# A minibinder against the toxin RelE, change by change

The target, the addiction module toxin RelE from an Actinomycetota bacterium: MPSLIQYLEDFNGETPFIRWFFESLTQEEQDFVDFVLDGVLSSSGIDLLSGNWLKDLGDNLYQLRLRILGSDGRARILLRVFLTFFPNDEILIISGYCKLRNPGSANQKFEIDRAKQLLKQWKSKSDTMWNPT

The starting binder, 89 residues long: VTAQDILDLLLALDPDLADEAREVARRADESGQPEALERAARRGRARHVELSPRFSAYARPLSRDRVRVFVADRRNPPGTVPGVYPIRR

Predicted complex (target, then binder):
């Protein structure tokens, strides 16, 4: 059963992932992200942990790994997308970054911390969605 | 987009899965999946198909004359292989 995918909105009503998608990605990268979200993540959900598509970062935060290899065997597209799962198995996409254009552990730490902050702020704003009555 | 195109992309993911790749491509051909991808591309539309429980394909037109196709293995180490093919009229 395919999972419904939603995109996190910040306090200003902006969608950080969508903004990054259109402002920072090439057309091929956009096509690839569309494919992975619709064709892989939506159909497999959390099961992607067993295939190394997802990395568990703790506290229901996950990193989705998007990779295309070049003819030399090195990654020519290397993206990271942060997401969480709702209790009903719907998926919330938080943010993303290009690892090739922003390499190194410091950039990775920054992007993980940013995703955590966005999710925390979103939860405080969207309390009724997590605790429907 | 043809069944051979899909087979070529599946073999590029993992050449050691050649027998499985051939069976998946054969079943996709029998089900009309390459034609469905081609038809959607001809109409300017992206289309996702589940080739099998393990493999997905996605086609997105780049122009009136070309389509980009991805295939992915949903259950093994991550990686995808894209190809660009003419859209036949």
């Amino acid at each position: 059963m395919p999972s419904l995918i939603q995109y996190l909105e910040d306090f200003n009503g902006e969608t950080p992932f969508i903004r990054w998608f259109f402002e920072s990605l090439t057309q091929e990268e956009q096509d690839f992200v569309d494919f992975v979200l619709d064709g892989v993540l939506s159909s497999s959900g959390i099961d992607l942990l067993s295939g190394n598509w997802l990395k568990d970062l703790g506290d229901n935060l996950y990193q989705l790994r998007l990779r295309i290899l070049g003819s030399d065997g090195r990654a020519r597209i290397l993206l990271r997308v942060f997401l969480t799962f709702f209790p009903n198995d719907e998926i919330l996409i938080i943010s993303g970054y290009c690892k090739l254009r922003n390499p190194g552990s410091a950039n990775q730490k920054f992007e993980i911390d940013r995703a955590k902050q966005l999710l925390k702020q979103w939860k405080s704003k969207s309390d009724t969605m997590w605790n429907p009555t | 987009v043809t069944a051979q195109d899909i087979l070529d992309l599946l073999l590029a993911l993992d050449p050691d899965l050649a027998d499985e790749a051939r069976e998946v491509a054969r079943r996709a051909d029998e089900s009309g999946q390459p034609e469905a991808l081609e038809r959607a591309a001809r109409r300017g539309r992206a289309r996702h198909v589940e080739l099998s429980p393990r493999f997905s394909a996605y086609a997105r037109p780049l122009s009136r004359d070309r389509v980009r196709v991805f295939v992915a293995d949903r259950r093994n180490p991550p990686g995808t292989v894209p190809g660009v093919y003419p859209i036949r009229r």

The site on the target combined a helical face, bearing acidic Glu28, Asp31 and Asp34 beside Phe32, Phe35 and Gly39, with a loop at Asn52 and Trp53 and a strand running through Arg67 and Ile68. The binder met it with a sheet and a loop. All structures and outcomes here were computed, with no binding measurements behind them.

## P82R

Binder Pro82, in the fourth strand, lay against target Ile68. P82R was predicted to render the binder less potent. The mutant could not be placed reliably on the target; a long, charged side chain may have been a poor substitute for a compact ring beside isoleucine.

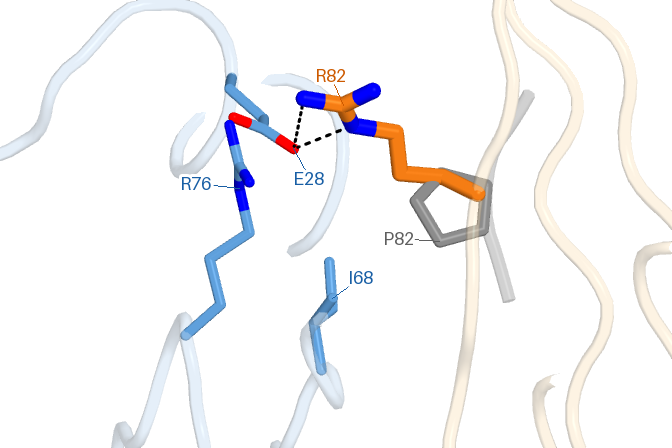
P82R near target Glu28, Ile68 and Arg76, with the old side chain gray, the new one orange and target residues blue. Each close-up shows one of several predicted models, with close polar atoms joined by dashes; some don't hold up in repeat predictions, and the text doesn't count them.

## V84T

Val84, in the same binder strand, had no consistent contact with the target. Carrying V84T, the binder was predicted to be weaker than the running best. Its binding pose was uncertain, and the contacts offered no explanation.

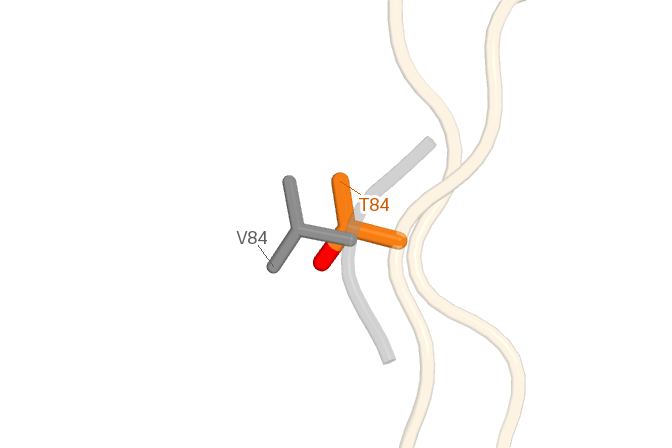
V84T, with no target residue near enough to draw.

## H48F

His48, in the binder's first strand, rested on target Gly39. For H48F, the computed call was better, and this mutant became the running best. Phe48 kept that contact and also reached target Phe35. Glycine leaves an open patch on a helix, which a larger, nonpolar ring probably covered more effectively.

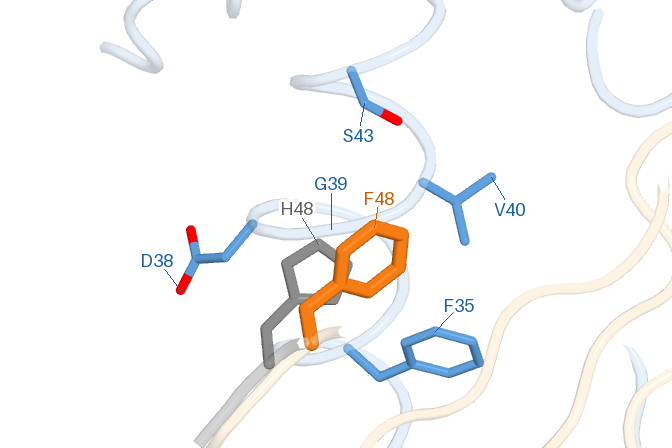
H48F beside target Phe35, Gly39 and Val40.

## F48E

Binder Phe48 now spanned target Phe35 and Gly39. F48E rendered the binder far less potent in the prediction. No dependable pose emerged. A carboxylate is costly to bury and probably suited this nonpolar patch less than either ring had.

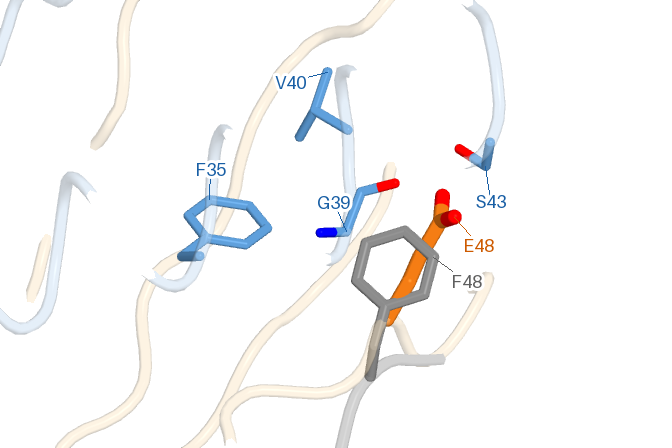
F48E, overlaid on the earlier pose, near target Phe35 and Gly39.

## L62A

Leu62, in the binder's second strand, only grazed target Asp31. With L62A, the binder was expected to be far weaker than the running best. The model found no convincing arrangement for the pair. So slight a contact hardly explained this; the leucine may have supported the binder's own structure.

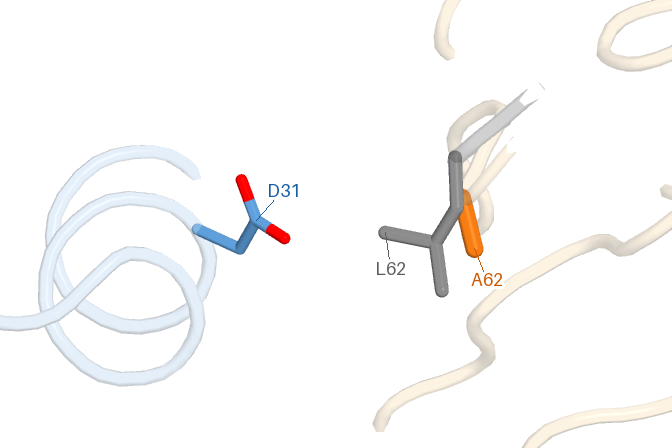
L62A, overlaid on the earlier pose, near target Asp31.

## F70I

Phe70, in the binder's third strand, nestled among target Asp31, Phe32, Phe35 and Ile68. The predicted verdict on F70I was far worse. The mutant's position on the target was unresolved. Isoleucine is hydrophobic too, but probably lacked the breadth to bridge the target's helix and strand.

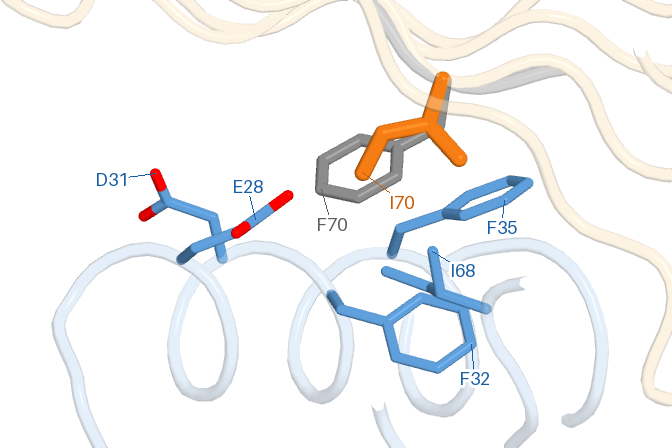
F70I, overlaid on the earlier pose, among target Asp31, Phe32, Phe35 and Ile68.

## T80A

Thr80, in the binder's loop, touched target Phe32 and Phe35 and made backbone hydrogen bonds with target Arg67 and Leu69. T80A was predicted to make the binder far more potent, and it joined H48F in the running best. Ala80 kept the backbone bonds and the Phe32 contact but no longer reached Phe35. A lone methyl group probably fitted this tight spot with less crowding.

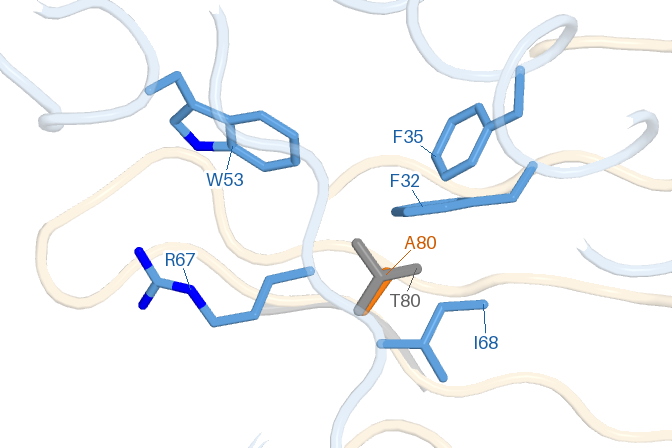
T80A near target Phe32, Phe35 and Arg67.

## A57K

Ala57, in the binder's second strand, brushed target Phe35. Carrying A57K, the binder was computed to be far weaker than the running best. It had no trustworthy pose. Lysine's length or charge may have disturbed the binder itself, though the contacts left the cause open.

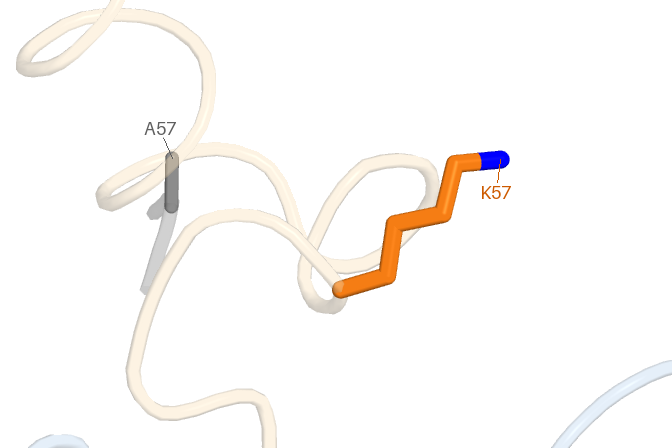
A57K, overlaid on the earlier pose, with no target residue in drawing range.

## A80V

Binder Ala80 sat against target Phe32, its backbone paired with target Arg67 and Leu69. For A80V, the computed call was far worse. Val80 touched target Phe32, Phe35, Trp53 and Ile68 but lost the backbone pairing, and neighboring loop contacts shifted. Valine branches close to the backbone, as threonine does, and probably pushed the chains apart there despite touching more residues.

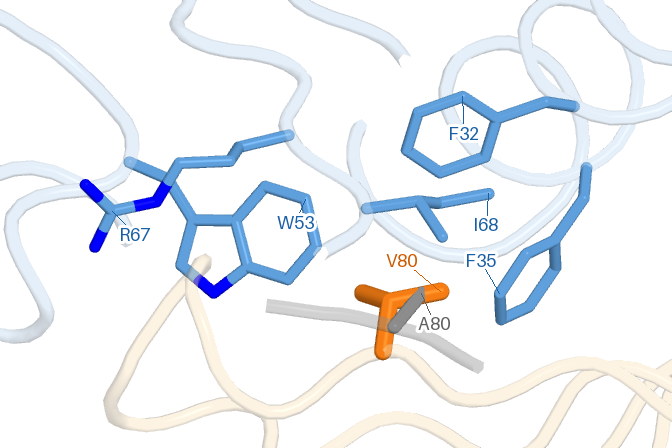
A80V among target Phe32, Phe35, Trp53 and Ile68.

## P77G

Pro77, in the binder's loop, made only glancing contact with target Arg67. P77G rendered the binder far more potent in the prediction, so the running best now carried H48F, T80A and P77G. The Gly77 backbone hydrogen-bonded to target Gly51 and Asn52. Binder Pro78 gained backbone pairing with target Arg67, and binder Arg74 settled on target Val40, while hydrogen bonds from binder Arg74 to target Ser44 and binder Asn76 to target Asn52 disappeared. Glycine has the backbone NH that proline lacks and bends more freely, which probably let the loop fit the target more closely.

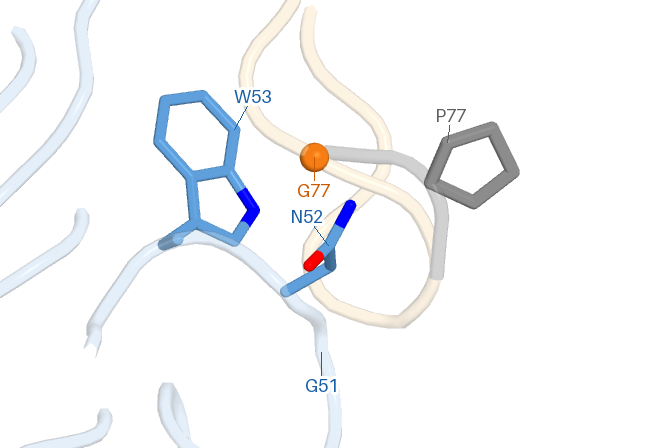
P77G beside target Gly51, Asn52 and Trp53, with the old binder overlaid on the new pose.

## E50A

Glu50, in the binder's first strand, just reached target Ser43. With E50A, the binder was expected to be far weaker than the running best. Ala50 made no lasting contact, and binder Phe48 lost target Phe35, although binder Ser56 gained a hydrogen bond to the backbone of target Gly39. The glutamate may have helped position the strand bearing Phe48.

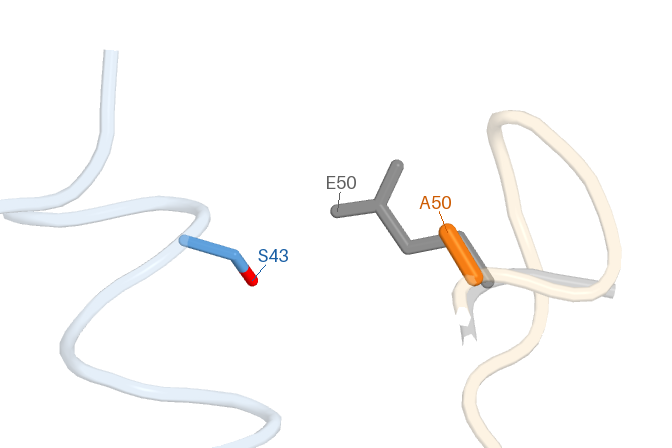
E50A near target Ser43.

## F70I, with Gly77 and Ala80 present

Binder Phe70 still touched target Asp31, Phe32, Phe35 and Ile68. The predicted verdict on F70I in this background was far worse. This time a pose was available: Ile70 kept the two target phenylalanines but lost Asp31 and Ile68, supporting the idea that the ring's reach mattered.

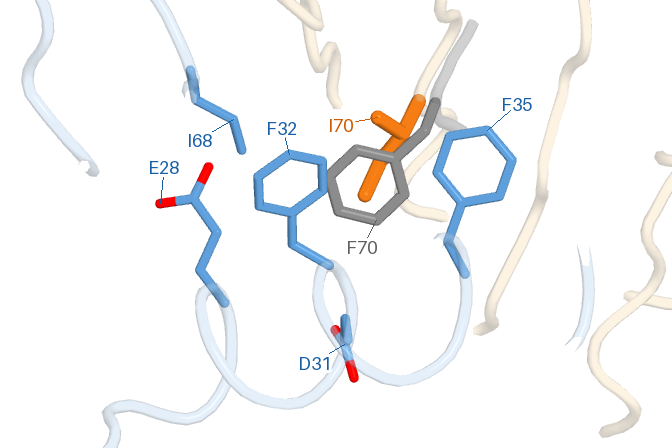
F70I among target Asp31, Phe32, Phe35 and Ile68.

## R74K

Arg74, in the binder's loop, lay on target Val40 and shared a backbone hydrogen bond with target Trp53. R74K left the binder neither more nor less potent in the prediction, and the running best kept arginine. Lys74 preserved both interactions, and binder Glu50 gained a hydrogen bond to target Ser43. Either side chain apparently supplied enough hydrocarbon stem to cover the valine.

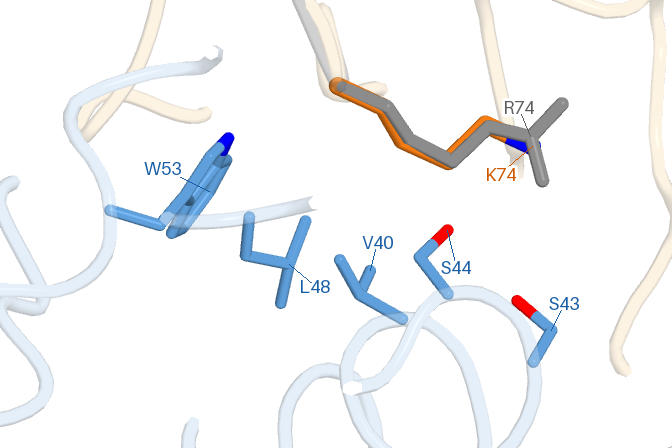
R74K near target Val40, Ser43 and Trp53.

## A80T

Binder Ala80 now touched target Phe32 and paired its backbone with target Arg67. Carrying the reversion A80T, the binder was predicted to be weaker than the running best. Thr80 added contact with target Ile68 and a backbone bond to target Leu69. However, binder Phe70 lost target Ile68, binder Arg74 lost target Val40, and binder Pro78 lost its backbone pairing with target Arg67. The branched side chain seemed to gain contacts at its neighbors' expense.

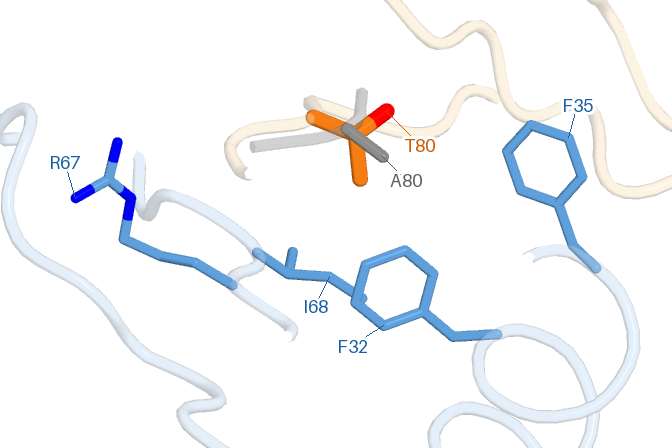
A80T near target Phe32, Arg67 and Ile68.

## F70L

Binder Phe70 linked target Asp31, Phe32 and Phe35 on the helix with Ile68 on the strand. For F70L, the computed call was far worse. Leu70 retained only Asp31 and Phe35. Both aliphatic replacements thus missed Ile68, suggesting that this spot needed a broad aromatic ring.

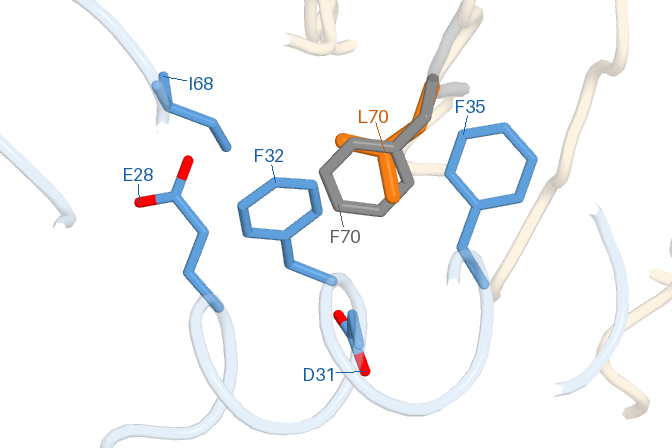
F70L among target Asp31, Phe32, Phe35 and Ile68.

## G77A

Binder Gly77 hydrogen-bonded through its backbone to target Gly51 and Asn52. G77A was predicted to render the binder far less potent. Ala77 merely skimmed target Gly51 and Trp53. Binder Arg75 picked up a backbone bond to target Gly51, but binder Arg74 and Pro78 lost theirs to target Trp53 and Arg67. Since alanine also has an NH, glycine's advantage probably depended on its small size or backbone freedom.

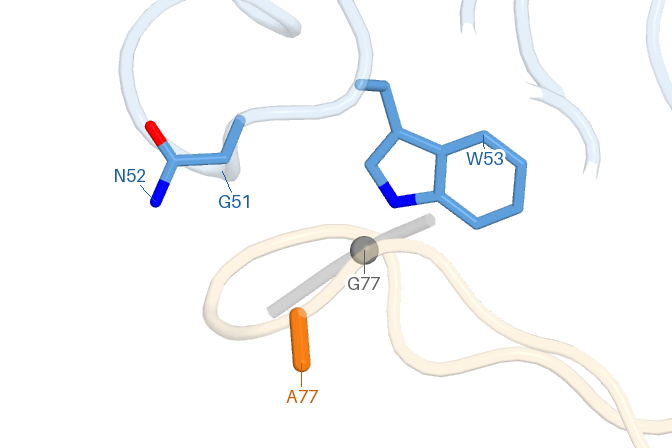
G77A beside target Gly51, Asn52 and Trp53.

## R60P

Arg60, in the binder's second strand, lay against target Asp31 and formed a salt bridge with it. With R60P, the binder was expected to be far weaker than the running best. Pro60 still touched Asp31, but the salt bridge was gone. Proline also disrupts strands, so lost charge and a distorted sheet may both have contributed.

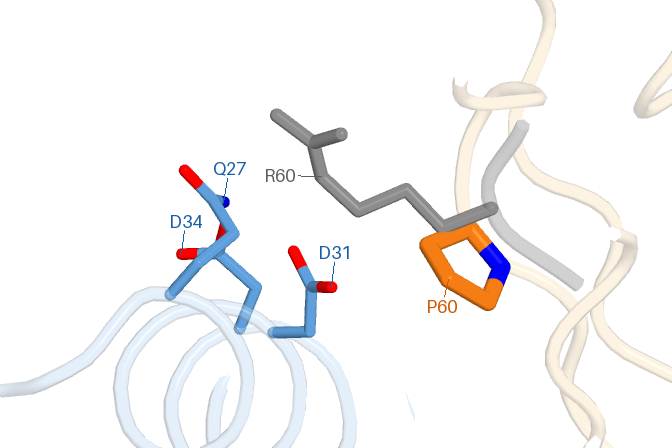
R60P near target Gln27, Asp31 and Asp34.

## P82E

Binder Pro82 still rested on target Ile68. The predicted verdict on P82E was worse. Glu82 kept that contact and formed a salt bridge with target Arg76, but it also came close to the like-charged target Glu28, and binder Pro78 lost its backbone pairing with target Arg67. Repulsion may have contributed, but since arginine also fared worse here, proline's compact rigidity was the likelier common factor.

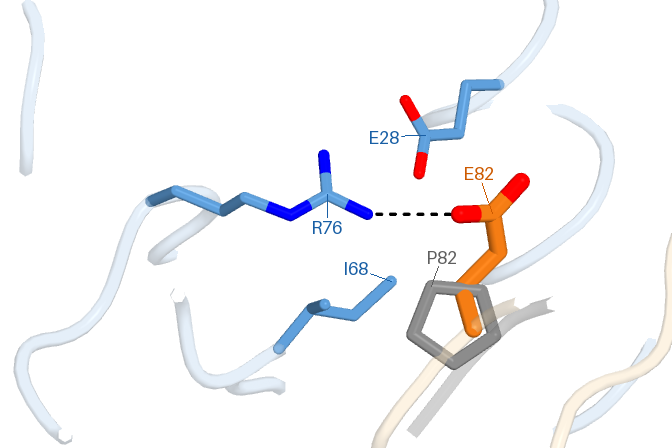
P82E near target Glu28, Ile68 and Arg76.

## P78D

Pro78, in the binder's loop, lay against target Arg65 and Arg67 and paired with the Arg67 backbone. P78D rendered the binder less potent in the prediction. Asp78 formed a salt bridge with Arg67 and hydrogen bonds to it and to target Asn52, but gave up the packing against both arginines. Exposed polar bonds compete with water and probably did not repay the loss of proline's fit and stiffness.

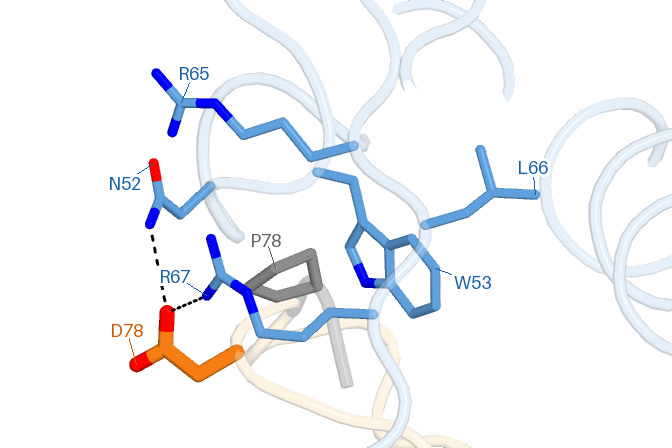
P78D near target Asn52, Arg65 and Arg67.

## The resulting design

The best design overall carried H48F, P77G and T80A. It was predicted to bind far better than the start, with a confidently modelled interface.

Its sequence: VTAQDILDLLLALDPDLADEAREVARRADESGQPEALERAARRGRARFVELSPRFSAYARPLSRDRVRVFVADRRNGPGAVPGVYPIRR

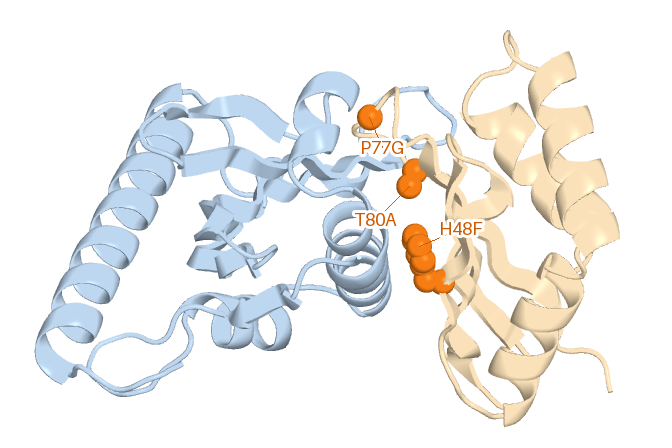
The final complex, with the target pale blue, the binder pale orange and the side chains that differ from the start as orange spheres.

## What this target wants from a binder

The predictions favored aromatic cover for the target's nonpolar patch: binder Phe48 over target Phe35 and Gly39, and binder Phe70 bridging target Phe32, Phe35 and Ile68. Binder Tyr58 and Ala72 also lay on that patch, though neither was varied. At the acidic edge, binder Arg60 and the untested Arg68 formed salt bridges with target Asp31.

In the binder's loop, the predictions favored glycine at 77, proline at 78 and alanine at 80, which allowed backbone hydrogen bonds to target Gly51, Asn52 and Arg67. Proline suited binder position 82 beside target Ile68, and either arginine or lysine served at binder position 74 over target Val40.

They disfavored, in the binder, an acid at 48 or 78, proline at 60, aliphatic residues at 70, branching at 80 and either charge at 82. Binder Glu50, Ala57, Leu62 and Val84 hardly touched the target, yet the change tried at each was predicted to weaken binding, so sparse contact did not make a position safe to alter.